Mutating a nanobody against ribosomal protein uL30

The target is large ribosomal subunit protein uL30 from Pseudomonadota: MTAKEKNAAVKKIRVTLVKGTTQTLGKHRECVKGLGLRHRHHTVEVEDTPSIRGMINKVSYLVKVEGEA

The starting binder is a nanobody, numbered sequentially along its chain: QVQLQESGGGLVQAGGSLRLSCAASGRTDSLNSMGWFRQAPGKEREFVATINLVVGTTYYTDSVKGRFTISRDNAKNTVYLQMNSLKPDDTAVYYCAAITYVSLNYDDESRYNYWGQGTQVTVSS

All structures and binding effects here are computed predictions, not measurements.

How does V102H in the binder's CDR3 loop change binding to the target?

Prediction: It erodes binding severely. In the parent sequence, V102 rests against target V46, while its backbone hydrogen-bonds to the backbone of E45 and E47 on a target strand. The mutant cannot be placed reliably on the target, so its contacts are unknown. A rigid, polar ring probably fits poorly so close to the paired backbones. V102 stays.

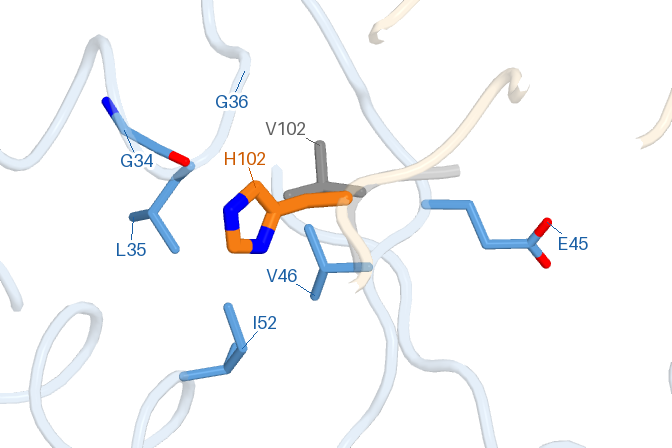
V102H beside target L35, E45, V46 and I52, with the old side chain in gray, the new one in orange and target residues in blue. In every panel, a dashed line is a polar contact in that particular model; some don't hold up in repeat predictions, and the text doesn't count them.

What consequence does L104V, also in CDR3, have for binding?

Prediction: Binding becomes much weaker. Binder L104 lies against I52 in a target helix, and with valine the modelled complex has no dependable arrangement. Valine is shorter and branches next to the backbone, so it may fail to reach the helix or may strain the loop. The mutation is dropped.

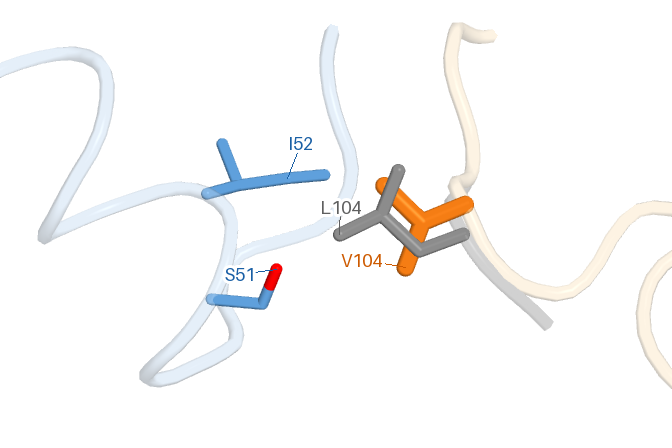
L104V near target S51 and I52.

Does S103T in CDR3 cost us anything in binding?

Prediction: No, it gains binding. Both serine and threonine touch target E47 and hydrogen-bond to it. The new contacts arise elsewhere, with binder V55 meeting target G36 and binder L104 meeting target S51. Threonine keeps the hydroxyl that suits an acidic partner, and its extra methyl group may help settle the loop. This mutant becomes the parent sequence.

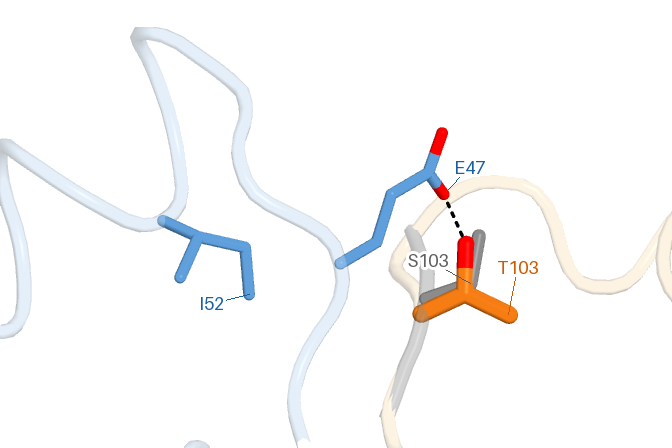
S103T with target E47 and I52.

How does V102I change binding to the target?

Prediction: It erodes binding. Like valine in the current parent sequence, isoleucine touches target L35 and V46 and keeps the backbone pairing with E45 and E47. Its extra carbon finds no new partner, and binder Y101 loses a hydrogen bond to target N7. The added bulk may nudge the loop out of place. The parent sequence keeps valine.

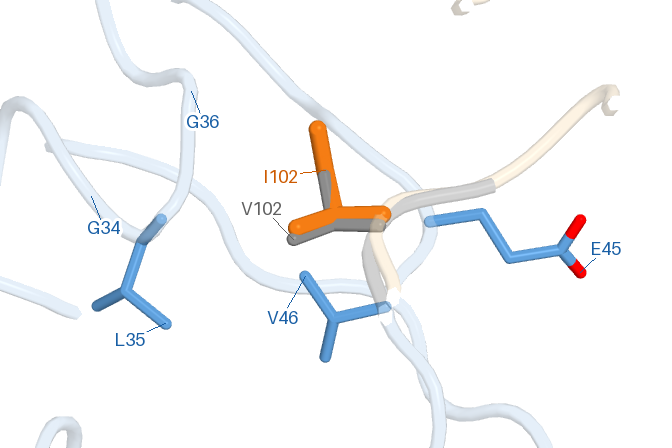
V102I among target L35, G36, E45 and V46.

What consequence does V102L have for binding?

Prediction: Binding becomes stronger. Leucine preserves the backbone pairing and the contacts with target L35 and V46, and it also reaches target I52 and M55. It is the same size as isoleucine but branches farther from the backbone, which plausibly lets it extend into this hydrophobic patch.

The surroundings shift too. Binder V54 gains a contact with target G36, and binder Y101 gains one with target V46, while the contacts picked up with S103T disappear. Binder K76 also no longer sits near the similarly charged target R38. L102 joins T103 in the parent sequence.

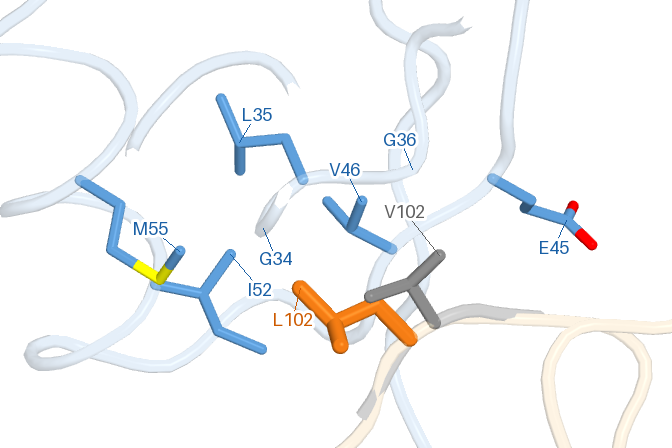
V102L with target L35, V46, I52 and M55.

Does Y101M in CDR3 cost us anything in binding?

Prediction: Yes, some binding is lost. Binder Y101 lies across target V10, in a loop, and the strand residues K12, E45, V46 and E47. Methionine touches the same residues, so the identity of the partners does not explain the loss. A flat, rigid ring may cover this surface better than a thin, flexible chain. Y101 is retained.

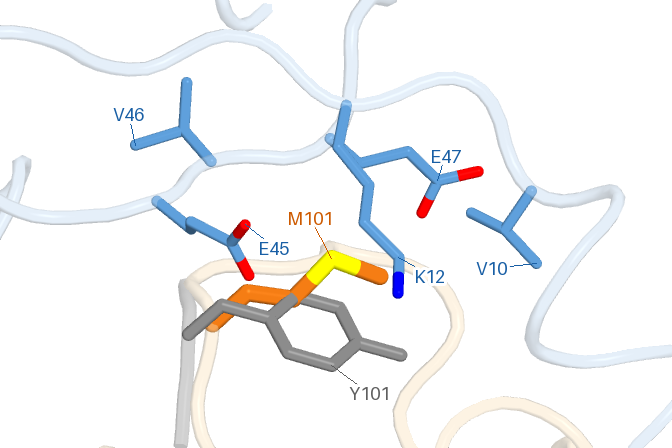
Y101M against target V10, K12, E45, V46 and E47.

How does L53V in the binder's CDR2 loop change binding?

Prediction: It leaves binding essentially as is. Neither leucine nor valine makes a lasting contact with the target here, so shortening the side chain has little to disturb at the interface. The parent sequence is unchanged.

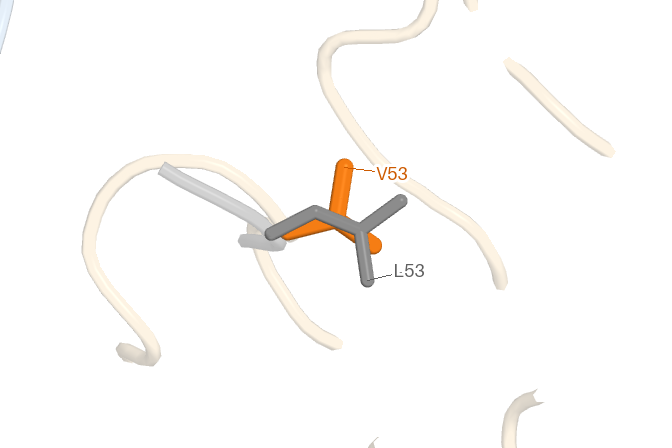
L53V, with no target residue close enough to be drawn.

What consequence does D29F in the binder's CDR1 loop have for binding?

Prediction: Little or none; binding is about the same. Binder D29 only grazes R38 in a target loop, and phenylalanine finds no stable partner. Binder L102 also loses touch with target M55. Aspartate can pair well with arginine, but this encounter seems too marginal for the charge to matter. The mutation is not carried forward.

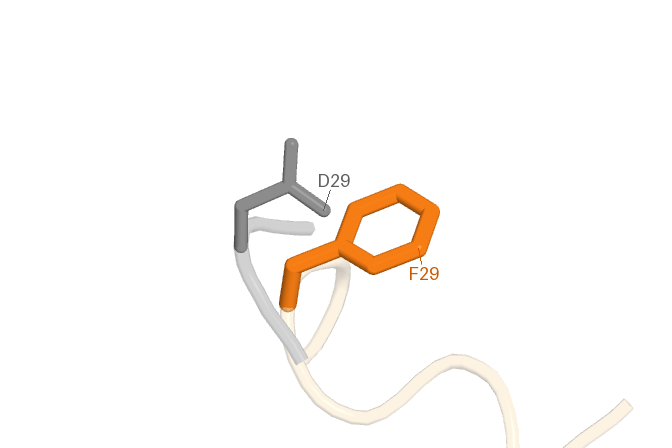
D29F, with no target residue near enough to appear.

Does Y101S cost us anything in binding?

Prediction: Yes, a great deal of binding is lost. The tyrosine spans target V10, K12 and E45 through E47, whereas the serine mutant yields no trustworthy model of the complex. Serine offers a hydroxyl but none of the ring's reach or area. Together with the milder loss for methionine, this suggests that the position needs to cover a broad surface. Tyrosine stays.

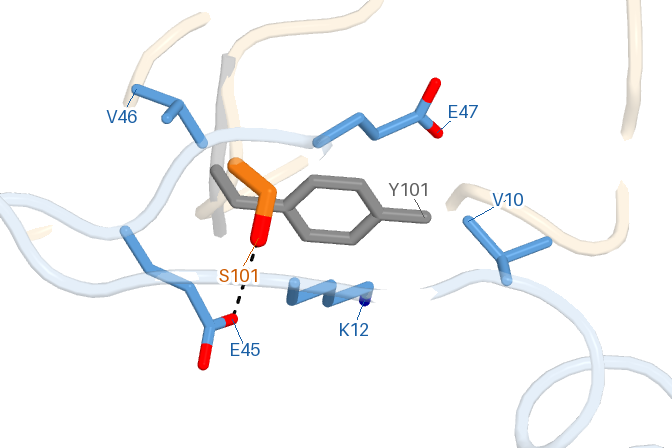
Y101S with target V10, K12, E45, V46 and E47.

How does L102T change binding to the target?

Prediction: It boosts binding. Threonine gives up leucine's reach to target I52 and M55, but it still touches L35 and V46 and keeps the backbone pairing with E45 and E47. Its hydroxyl adds a hydrogen bond to the backbone of target L35. Elsewhere, the backbone of binder L31 gains a hydrogen bond to target R38, and binder Y101 loses contact with target V46.

Threonine has nearly the shape of the original valine, with a hydroxyl in place of a methyl group. It probably suits this site because hydrophobic side chains and an available backbone polar group lie side by side. The parent sequence now carries T102 and T103.

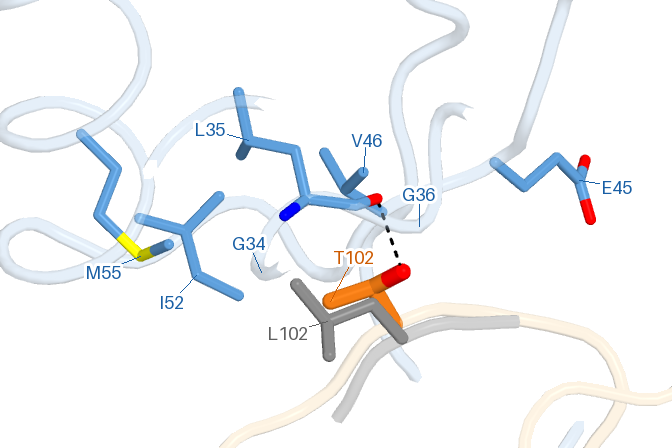
L102T among target L35, V46, I52 and M55.

What consequence does Y101N have for binding?

Prediction: Binding becomes far weaker. In this parent sequence, Y101 hydrogen-bonds to N7 in a target helix and lies on V10, K12, E45 and E47. With asparagine, it is unclear how the binder would sit on the target. An amide can form hydrogen bonds, but this short side chain, like serine, probably leaves too much of the surface uncovered. The mutant is set aside.

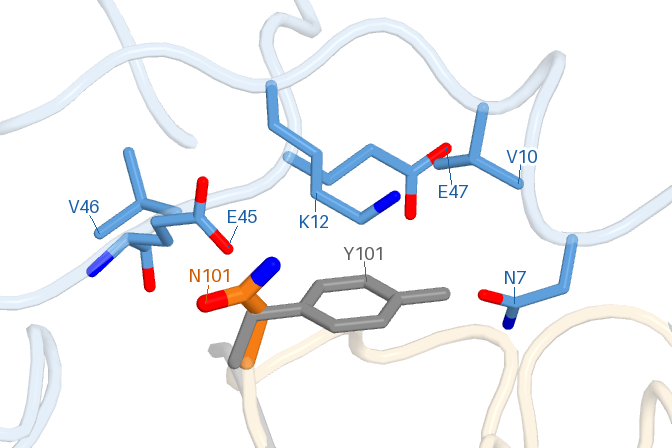
Y101N laid onto the parent sequence's pose, with target N7, V10, K12, E45 and E47.

Does T103S, a return to the starting residue, cost us anything in binding?

Prediction: No real cost; binding holds. Serine keeps both the contact and the hydrogen bond with target E47. The backbone of binder D29 gains a hydrogen bond to target R38, and binder Y101 trades its packing against target V10 for packing against N7.

Threonine was predicted to help when position 102 held valine, but that advantage is not evident beside T102. The value of a mutation can depend on its neighbors. With nothing gained by reverting, T103 remains.

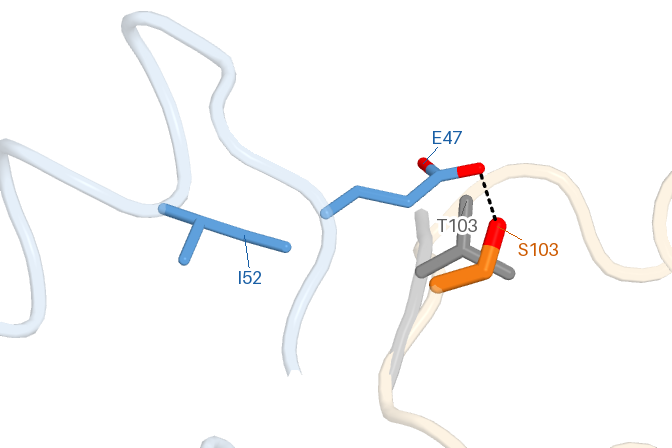
T103S near target E47 and I52.

How does L104K change binding to the target?

Prediction: It leaves binding about as is. By now binder L104 only brushes target S51 and I52, and lysine makes similarly faint contact with those residues and M55. Its long, flexible chain may stand in for leucine while leaving the charge in water.

The large predicted loss with valine therefore need not mean that leucine is essential. Short reach or branching near the backbone could have been the problem, although that mutant had a different parent sequence. L104 is kept.

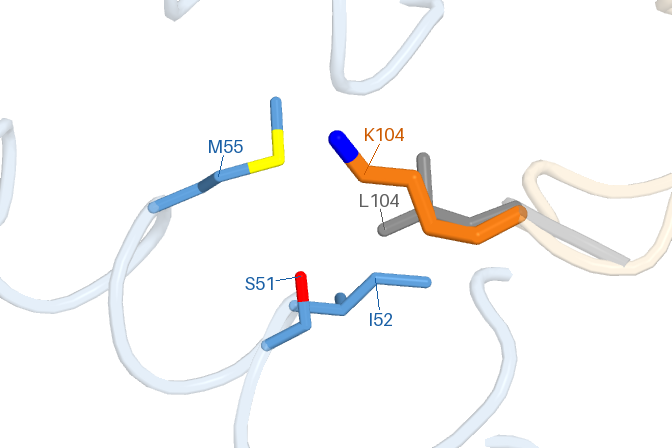
L104K beside target S51, I52 and M55.

What consequence does T102S have for binding?

Prediction: Binding becomes much weaker. Serine retains the hydrogen bond to the backbone of target L35, the backbone pairing with E45 and E47, and the contact with V46. What disappears, along with threonine's methyl group, is the packing against L35. The hydrogen bond alone is apparently not enough, and the methyl group may both fill the space and hold the hydroxyl in position. T102 stays.

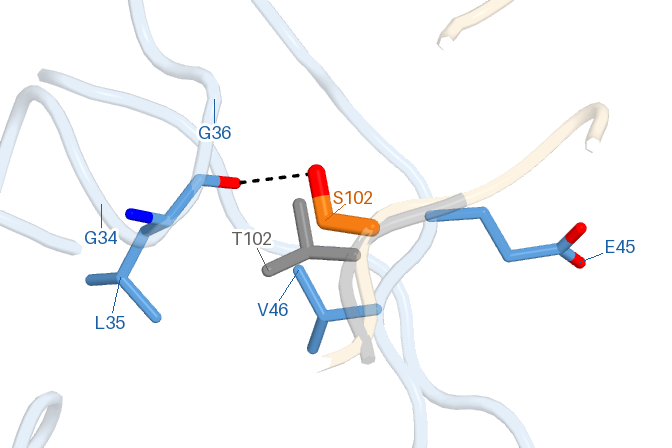
T102S with target L35, G36, E45 and V46.

Does S110T in CDR3 cost us anything in binding?

Prediction: No cost; binding holds. Either residue rests against K6 in a target helix and uses its backbone to hydrogen-bond to target N7. That bond needs no particular side chain, and the added methyl group finds no new partner. The parent sequence keeps serine.

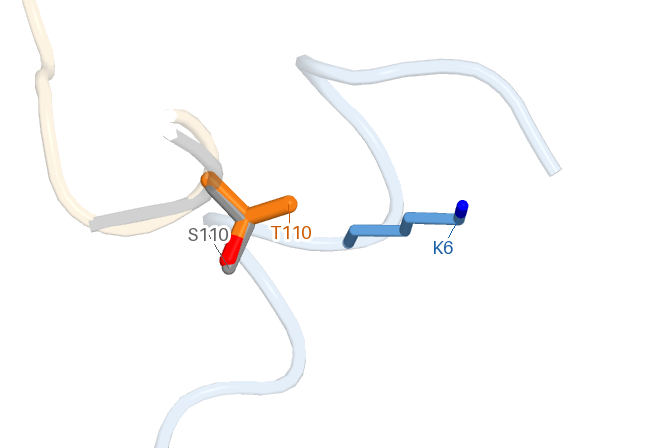
S110T next to target K6.

How does N105P in CDR3 change binding to the target?

Prediction: It erodes binding sharply. Binder N105 hydrogen-bonds to target E47, while proline makes no persistent contact. Binder R111 also loses its packing against target V10. Binder N113 and W115 gain packing against target N7 and A3, respectively, but this does not compensate. Proline cannot donate a hydrogen bond and restricts the backbone, so it may both remove a partner for E47 and reshape the loop. It is not adopted.

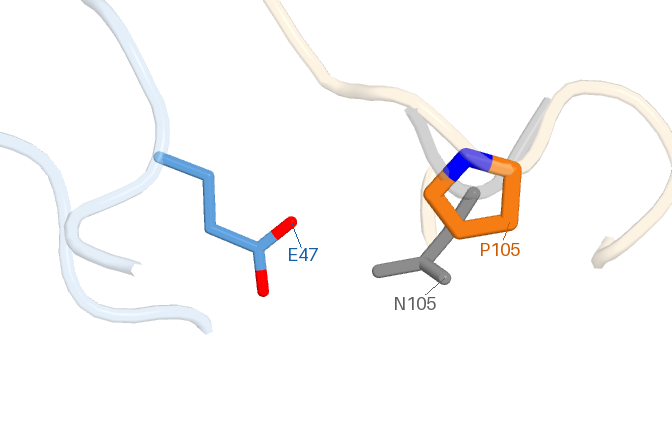
N105P near target E47.

The best design overall carries V102T, reached by way of leucine, and S103T. It is predicted to bind far better than the starting nanobody, with a confidently modelled interface.

Its sequence is: QVQLQESGGGLVQAGGSLRLSCAASGRTDSLNSMGWFRQAPGKEREFVATINLVVGTTYYTDSVKGRFTISRDNAKNTVYLQMNSLKPDDTAVYYCAAITYTTLNYDDESRYNYWGQGTQVTVSS

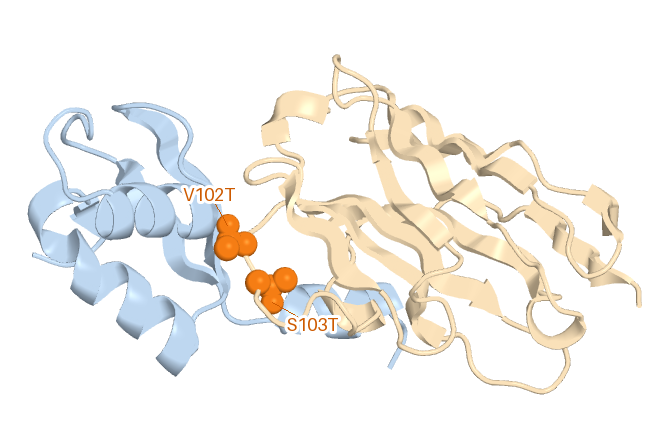
The whole final complex, with the target in pale blue, the binder in pale orange and the side chains at mutated positions 102 and 103 as orange spheres.

The predictions favor a binder whose CDR3 pairs with the target strand at E45 through E47. At binder position 101 they favor a large, flat side chain, with tyrosine ahead of methionine and far ahead of serine or asparagine. At 102 they favor threonine, which both packs against target L35 and hydrogen-bonds to its backbone. Leucine is the next choice there, while isoleucine and especially histidine and serine are best avoided.

The favored models surround target E47 with polar partners: threonine or serine at binder position 103, asparagine at 105, and a salt bridge from R111. Binder S110, R111 and N113 also hydrogen-bond to target N7, while V54 and V55 in CDR2 rest on target G36, R38 and K33. Of these, R111, N113, V54 and V55 were never mutated, so their importance is untested. The substitutions tried at binder positions 29, 53 and 110 make little predicted difference. At 104 the predictions accept leucine or lysine, and they argue against valine there and against proline at 105.